# Side-chain swaps in an antibody Fv against YhbY

The target was the ribosome assembly RNA-binding protein YhbY from Aeromonadales: MSLNSHQRQFLKAQAHSLKPVVLLGNDGLSESVLKEIDSSIEHHELIKIRVNAGEGRKDQALEAASKVNAELISLVGRVAVLFRQNKDGSRFILPR

The starting Fv had a heavy chain (HC) and a light chain (LC), each numbered sequentially: VH: QVQLQESGPGLVKPSETLSLTCTVSGFSITGYDWHWVRQAPGKGLEWLGVIKSDGNTEYNTPFTSRLTISVDTSKNQFSLKLSSVTAADTAVYYCARDQNGALDHWGQGTLVTVSS VL: EIVLTQSPDFQSVTPKEKVTITCRASQSVDWYLHWYQQKPDQSPKLLIKHADLSVSGIPSRFSGSGSGTDFTLTINSLEAEDAATYYCQQSDDYPWTFGQGTKLEIK

Computed backbone of the complex, before any changes:
């Protein structure tokens, strides 16, 4: 899922007021956590998750995005914004 | 295990249409972005375009009028058509899978020569 | 269009030495910068993704660093099989672009 910088900026703005729907715990990206992320992004398309603290935040956020076939829109502190647009009935019209 | 394989004619006459197919095996084509990249003999890599998971395409600027990328989900394939070819289009053509911007799987490449 | 300029264009290197290849972008690409290795008559192979992340199956002697406009690929202790051409590629904006390549030869 490849977006240009204009589309990523648009989605960051749309995500501003969102709260994380999934908080990664001691087990990180377990099968049950990935299933929860996948279900949430299927329903909402644009979600926030909270990754584990530390130097591995970027790797964990990208792994989460990759495993649910989503785009990582931003990572600020421990908060990652993920996007996966539904093919039919999407809530989002992306700018050019 | 994701595997990509380019196929199509290795020789194309000038002014005709170059047509290639990438067959994806070991993985479903749906939900991902799929790219074509080429390399003229002795030259660097040139990005041609992408068909995205939503069906939209993006083409490199010189190719916008000549390039069509399409997908056939029933065959787990995506294709490239490049019209009005010249000798400058002689290259090895690669198909590739996109994972968050990184091209993590590539086909073996197929040489297409444009010659009379 | 984002231009990626690699340095050097070619380098002849002794085994076991540390090799550094740079890639400079004409505008910030954040961390959307990836490195590839291509051996003669082979397809490119992804080495480093998102500036500094390792790729499964790639030897640990390969590492990446940088963000924004300046990026570096490092080969910590060069092996003979590392003779190849190396490319950087950005995925920050369309059209996607590659650097011109850096050819490494073994002395």

All structures and binding outcomes described here were computed predictions, not measurements.

## Design 1: HC Q99->Y

HC Q99, in CDR-H3, lay against target S66 and hydrogen-bonded to its side chain and backbone. The Q99->Y variant was predicted to lose a great deal of affinity. No reliable binding arrangement emerged, perhaps because a rigid ring could not fit where glutamine had met the target helix. The starting Fv remained the template, the best design so far and the basis for the next swap.

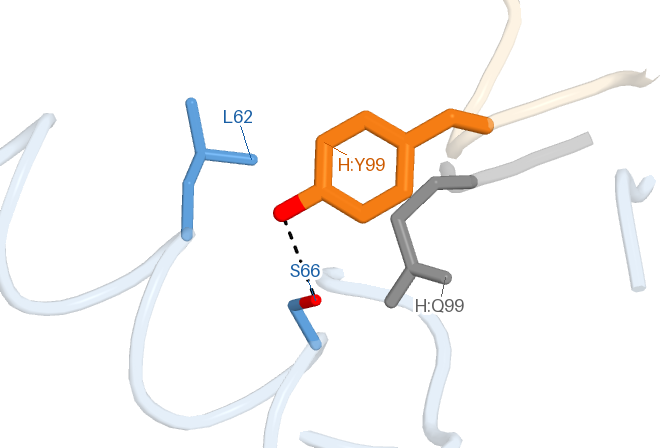
HC Q99->Y, with the old side chain in gray, the new one in orange and target L62 and S66 in blue. The close-ups each come from a single predicted structure, whose polar contacts are dashed; only those that persist from model to model count as bonds in the text.

## Design 2: LC D92->G

LC D92, in CDR-L3, formed a salt bridge with target R8, while its backbone hydrogen-bonded to R8 and to the backbone of target S5. Carrying D92->G, the binder was expected to attach about as firmly as before. Glycine kept only the backbone bond to R8, but neighboring LC D93 gained hydrogen bonds to S5. The salt bridge therefore seemed replaceable. The template was unchanged.

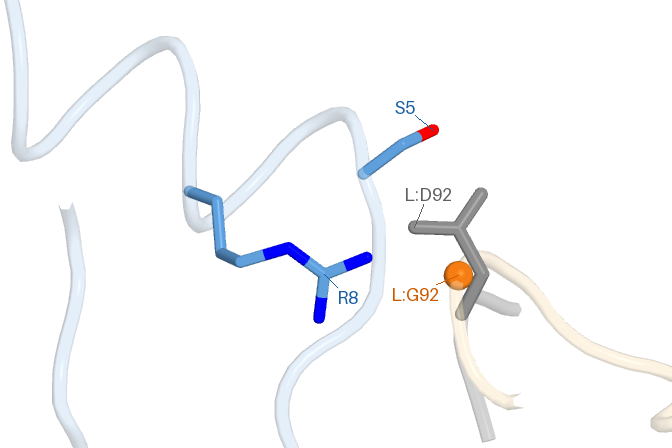
LC D92->G beside target S5 and R8.

## Design 3: HC D54->N

HC D54, in CDR-H2, only grazed target Q85. In the prediction, D54->N appeared beneficial to binding, and this design became the template. Asparagine settled against target M1. Since the swap removed a charge while preserving size, a neutral amide was probably easier to place beside the nonpolar methionine than a strongly hydrated carboxylate.

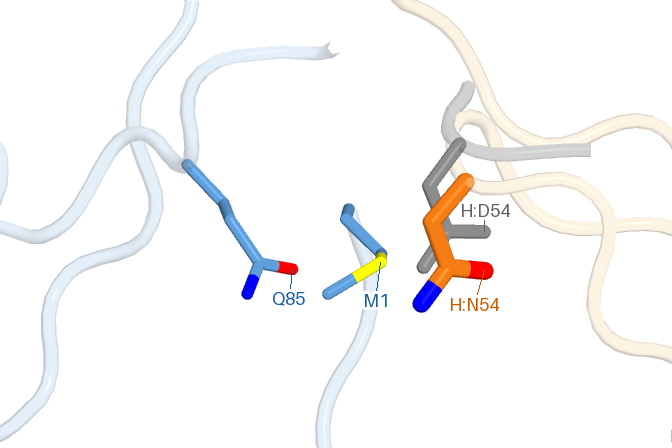
HC D54->N with target M1 and Q85.

## Design 4: LC Y94->K

LC Y94, in CDR-L3, rested on target N4 and hydrogen-bonded to the backbone of target S2. As modelled, Y94->K appeared to compromise binding severely, and it was dropped.

Lysine made a hydrogen bond to S2 but left N4. HC K52 and N54 lost target M1, HC D33 gained a bond to the M1 backbone, and HC Y32 replaced HC G31 in bonding to target N69. Exchanging a flat ring for a flexible cation may have unsettled the fit around the target's N-terminus.

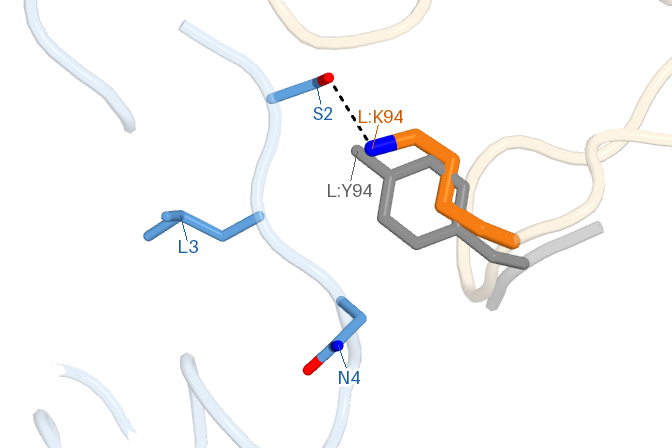
LC Y94->K near target S2, L3 and N4.

## Design 5: LC D92->T

LC D92 still held target R8 through its charge and backbone, and target S5 through its backbone. On this prediction, D92->T would make binding much weaker, so aspartate stayed. The complex was too uncertain for contacts to be read. Because glycine had been tolerated, lost charge was an unlikely cause; threonine's branch next to the backbone may instead have distorted the loop.

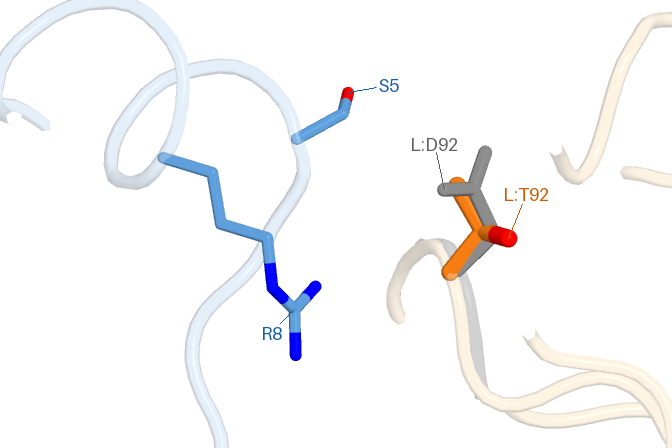
LC D92->T beside target S5 and R8.

## Design 6: HC N100->Y

HC N100, in CDR-H3, touched target L62 and E71 and hydrogen-bonded to the backbone of target A70 and L72, where a loop entered a strand. The N100->Y variant was predicted to suffer a large loss of affinity and was set aside. It could not be placed on the target with confidence. Tyrosine was plausibly too bulky for a space that suited a small amide.

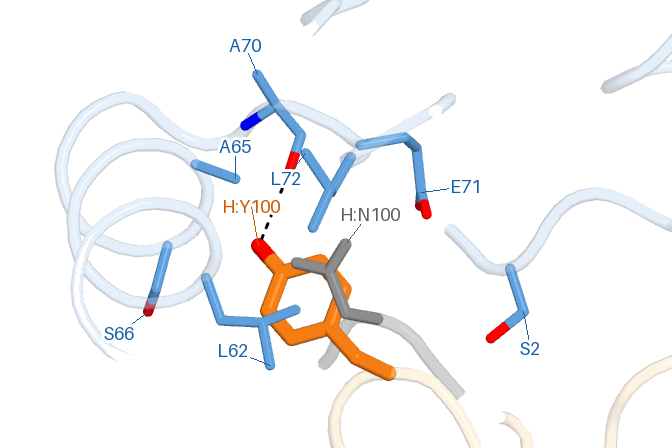
HC N100->Y among target residues including L62, A70, E71 and L72.

## Design 7: LC D92->S

Serine next replaced LC D92, the partner of target S5 and R8. With D92->S, the binder was expected to hold on with roughly equal firmness, and the template stood. Serine preserved both backbone bonds and replaced the salt bridge with a hydrogen bond to R8. LC D93 gained packing and hydrogen bonds at S5, while HC N100 lost its bond to target L72. These changes may have balanced out.

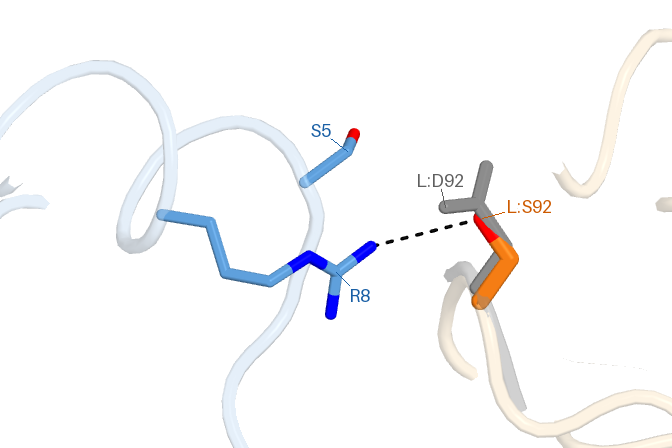
LC D92->S beside target S5 and R8.

## Design 8: HC D33->I

HC D33, in CDR-H1, lay against target M1 and hydrogen-bonded to both the backbone and side chain of target S2. D33->I appeared highly detrimental to predicted binding and was not kept. No dependable complex formed. Isoleucine's side chain could accept no hydrogen bonds, which probably left the polar groups of S2 without a partner.

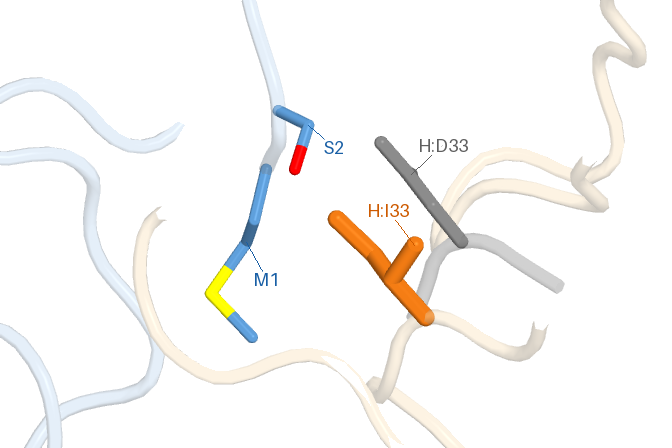
HC D33->I with target M1 and S2.

## Design 9: HC D98->V

HC D98, in CDR-H3, also hydrogen-bonded to target S2. By the computation, D98->V appeared to boost binding, and it joined HC N54 in the template. Valine made only glancing contact with S2, and LC Y94 lost its bond to the S2 backbone, so the contacts did not explain the gain. Possibly, partly burying the aspartate had cost more than its hydrogen bond returned.

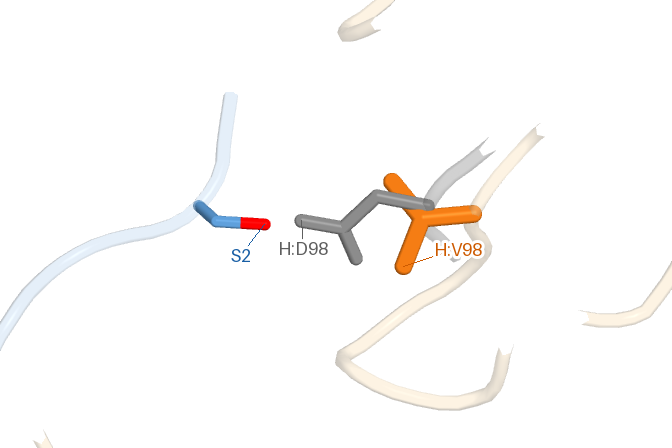
HC D98->V next to target S2.

## Design 10: HC D33->S

In the new template, HC D33 retained its hold on target M1 and S2. The prediction was that D33->S would make binding far weaker, and the swap was discarded. Serine scarcely reached either residue, HC N54 lost M1, and HC N100 lost target E71. LC W31 gained target L62 and L72, and LC Y94 regained its S2 bond. Polarity alone seemed insufficient here without aspartate's reach or charge.

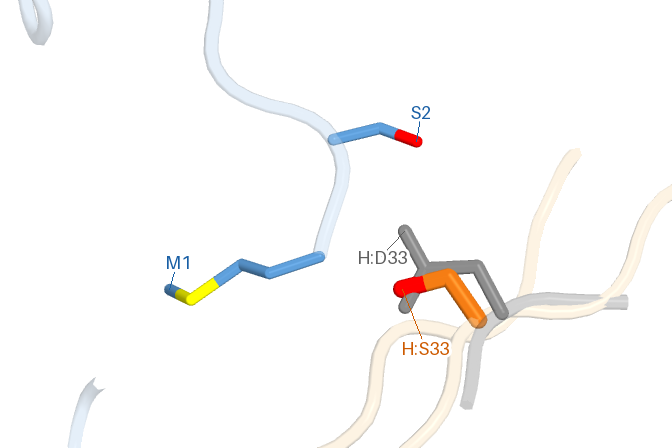
HC D33->S with target M1 and S2.

## Design 11: HC N100->F

HC N100 sat against target L62 and E71, bonded to the backbone of target A70 and L72. The N100->F variant was computed to lose much of its affinity, so asparagine stayed. The ring lay on target A65 and S66 instead. Although LC W31 and D93 gained contacts, HC G31 and Y32 lost target N69, and HC Q99 lost S66. This suggested that an aromatic ring pushed nearby heavy-chain residues off the target.

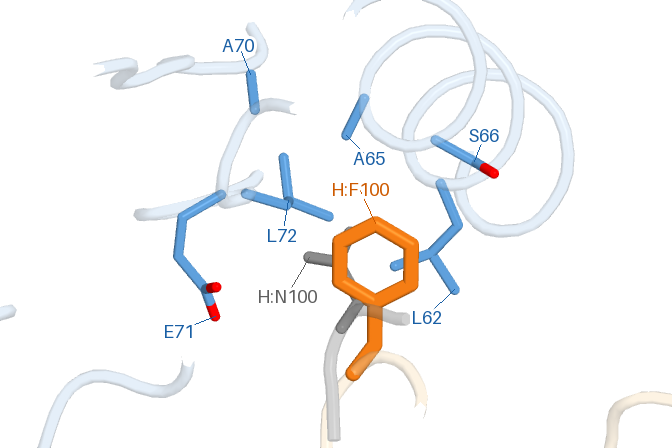
HC N100->F among target L62, A65, S66, A70, E71 and L72.

## Design 12: LC A51->R

LC A51, in CDR-L2, just brushed target K58. Carrying A51->R, the binder was predicted to attach with about the same firmness, and alanine was retained. Arginine brought a positive charge close to that of K58. Any repulsion may have been softened by water and by the flexibility of both side chains.

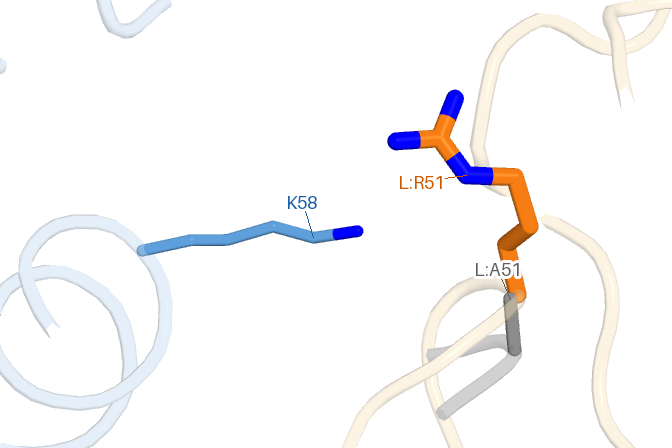
LC A51->R near target K58.

## Design 13: HC Q99->L

In this template, HC Q99 leaned on target S66 without its earlier hydrogen bonds. Q99->L appeared very harmful to modelled binding and was rejected. Leucine left S66 and only skimmed target N69. Together with the tyrosine result, this suggested that the helix surface preferred a slender side chain with a polar tip.

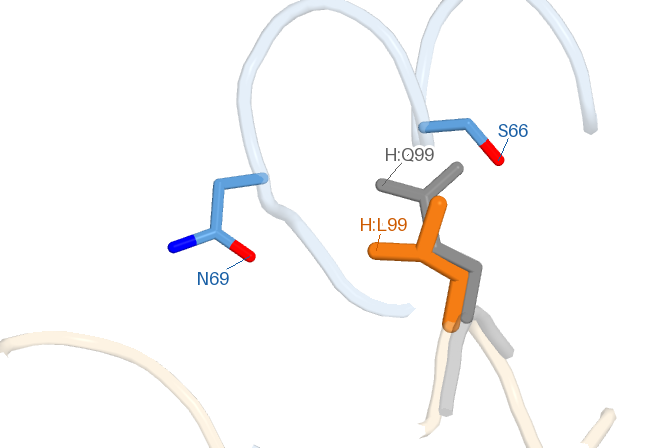
HC Q99->L with target S66 and N69.

## Design 14: LC H50->Y

LC H50, in CDR-L2, touched target L62 and hydrogen-bonded through its backbone to target K58. As computed, H50->Y appeared to compromise binding badly, and histidine stayed. Tyrosine kept both contacts, and LC W31 and Y32 gained contacts with target L72. However, HC Q99 lost target S66, and HC N100 lost target L62 and E71. The larger ring may have shifted the Fv at the expense of CDR-H3.

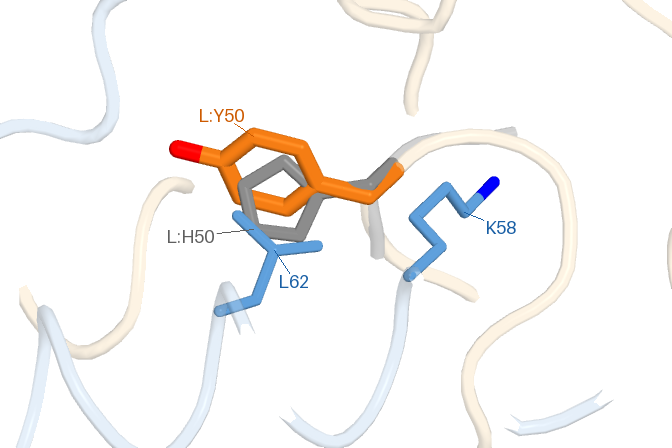
LC H50->Y beside target K58 and L62.

## Design 15: LC D92->Y

LC D92 still made its salt bridge to target R8 and its backbone bonds to target S5 and R8. On this prediction, D92->Y would make binding stronger, and it entered the template alongside HC N54 and V98.

Tyrosine lay against S5 and kept the backbone bond to R8, while LC D93 gained packing and hydrogen bonds at S5. Similar D93 contacts had accompanied glycine and serine without a gain, so the ring's own contact with the helix was the likelier source of the benefit.

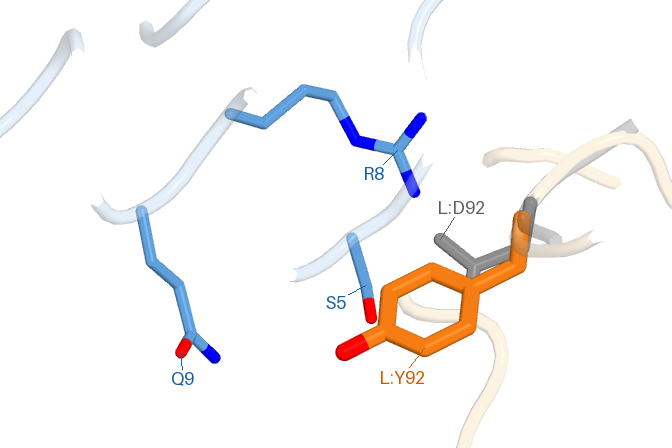
LC D92->Y with target S5, R8 and Q9.

## Design 16: HC N54->S

HC N54 rested against target M1. The N54->S variant was expected to lose affinity and was not adopted. Serine found no lasting contact, and HC K52 also let go of M1. Farther away, HC N100 lost target E71 and LC W31 lost target L75. Being neutral was apparently not enough; the side chain probably also needed the length to reach the methionine.

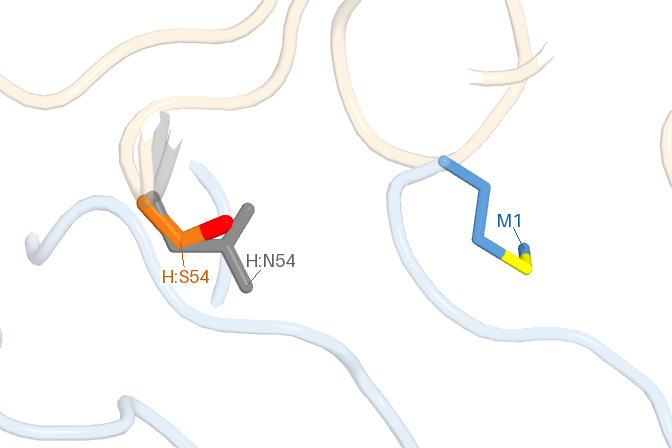
HC N54->S near target M1.

## Design 17: HC N100->M

HC N100 still bridged target L62 and E71 and bonded to the backbone of target A70 and L72. Carrying N100->M, the binder was predicted to attach less firmly, so the template stood. Methionine spread over target A65, S66, E71 and L72 without hydrogen bonds, while LC W31 lost target L75 and LC W96 lost target S2. Its flexible chain may have fitted better than a ring while still being too long.

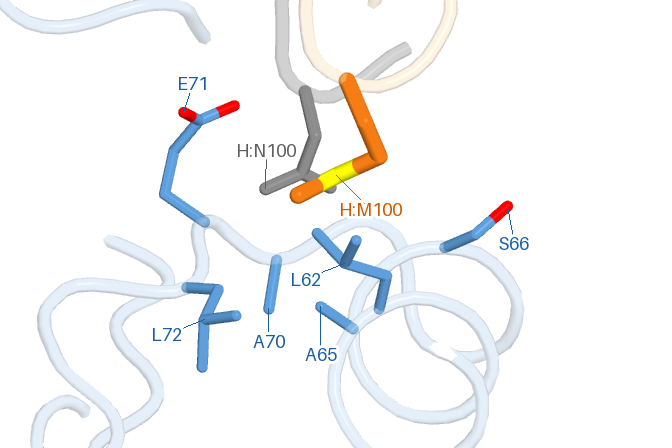
HC N100->M among target L62, A65, S66, A70, E71 and L72.

## Design 18: HC N100->I

Isoleucine then replaced HC N100, whose amide had bonded to target A70 and L72 while lying by L62 and E71. N100->I appeared largely inconsequential for predicted binding, and asparagine was kept. Isoleucine nestled against target L62, A65 and S66, and LC W31 traded target L75 for L62 and L72. Compact nonpolar packing seemed to compensate for the lost hydrogen bonds, suggesting that size mattered more than polarity here.

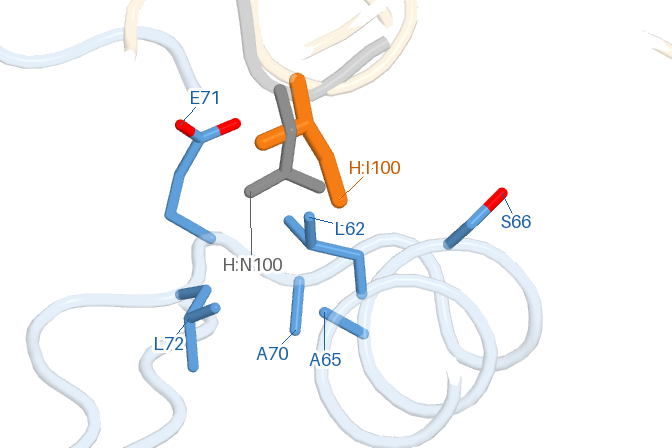
HC N100->I among target L62, A65, S66, A70, E71 and L72.

## The final design: HC D54->N / HC D98->V / LC D92->Y

Design 15 was the best overall, with a confidently modelled interface and far better predicted binding than the start.

Its sequence was: VH: QVQLQESGPGLVKPSETLSLTCTVSGFSITGYDWHWVRQAPGKGLEWLGVIKSNGNTEYNTPFTSRLTISVDTSKNQFSLKLSSVTAADTAVYYCARVQNGALDHWGQGTLVTVSS VL: EIVLTQSPDFQSVTPKEKVTITCRASQSVDWYLHWYQQKPDQSPKLLIKHADLSVSGIPSRFSGSGSGTDFTLTINSLEAEDAATYYCQQSYDYPWTFGQGTKLEIK

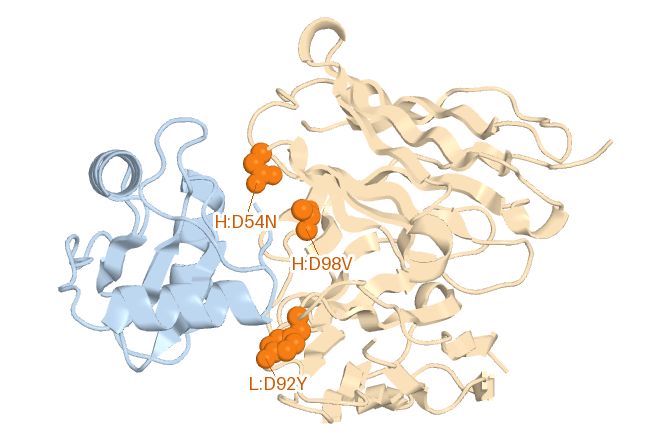
The whole final complex, with the target in pale blue, the binder in pale orange and HC N54, HC V98 and LC Y92 as orange spheres.

## What YhbY wanted from a binder

Around target M1, S2 and N4, the predictions favored aspartate at HC 33 for hydrogen bonding, a neutral amide at HC 54 that reached M1, and valine over aspartate at HC 98. HC K52 and the rings of LC Y94 and W96 completed this patch. At target S5 and R8, they favored tyrosine at LC 92 over a salt bridge, with LC D93 bonding to S5.

Along the target helix from K58 to S66 and the adjoining strand, they favored glutamine at HC 99, histidine at LC 50, and a compact asparagine or isoleucine at HC 100. LC W31 and L53 supplied packing, LC D52 paired with target K58, and HC G31 and Y32 met target N69, although none of these was varied.

The predictions argued against aromatic or long side chains at HC 100, tyrosine or leucine at HC 99, isoleucine or serine at HC 33, and serine at HC 54. In the light chain, they disfavored tyrosine at LC 50, threonine at LC 92 and lysine at LC 94.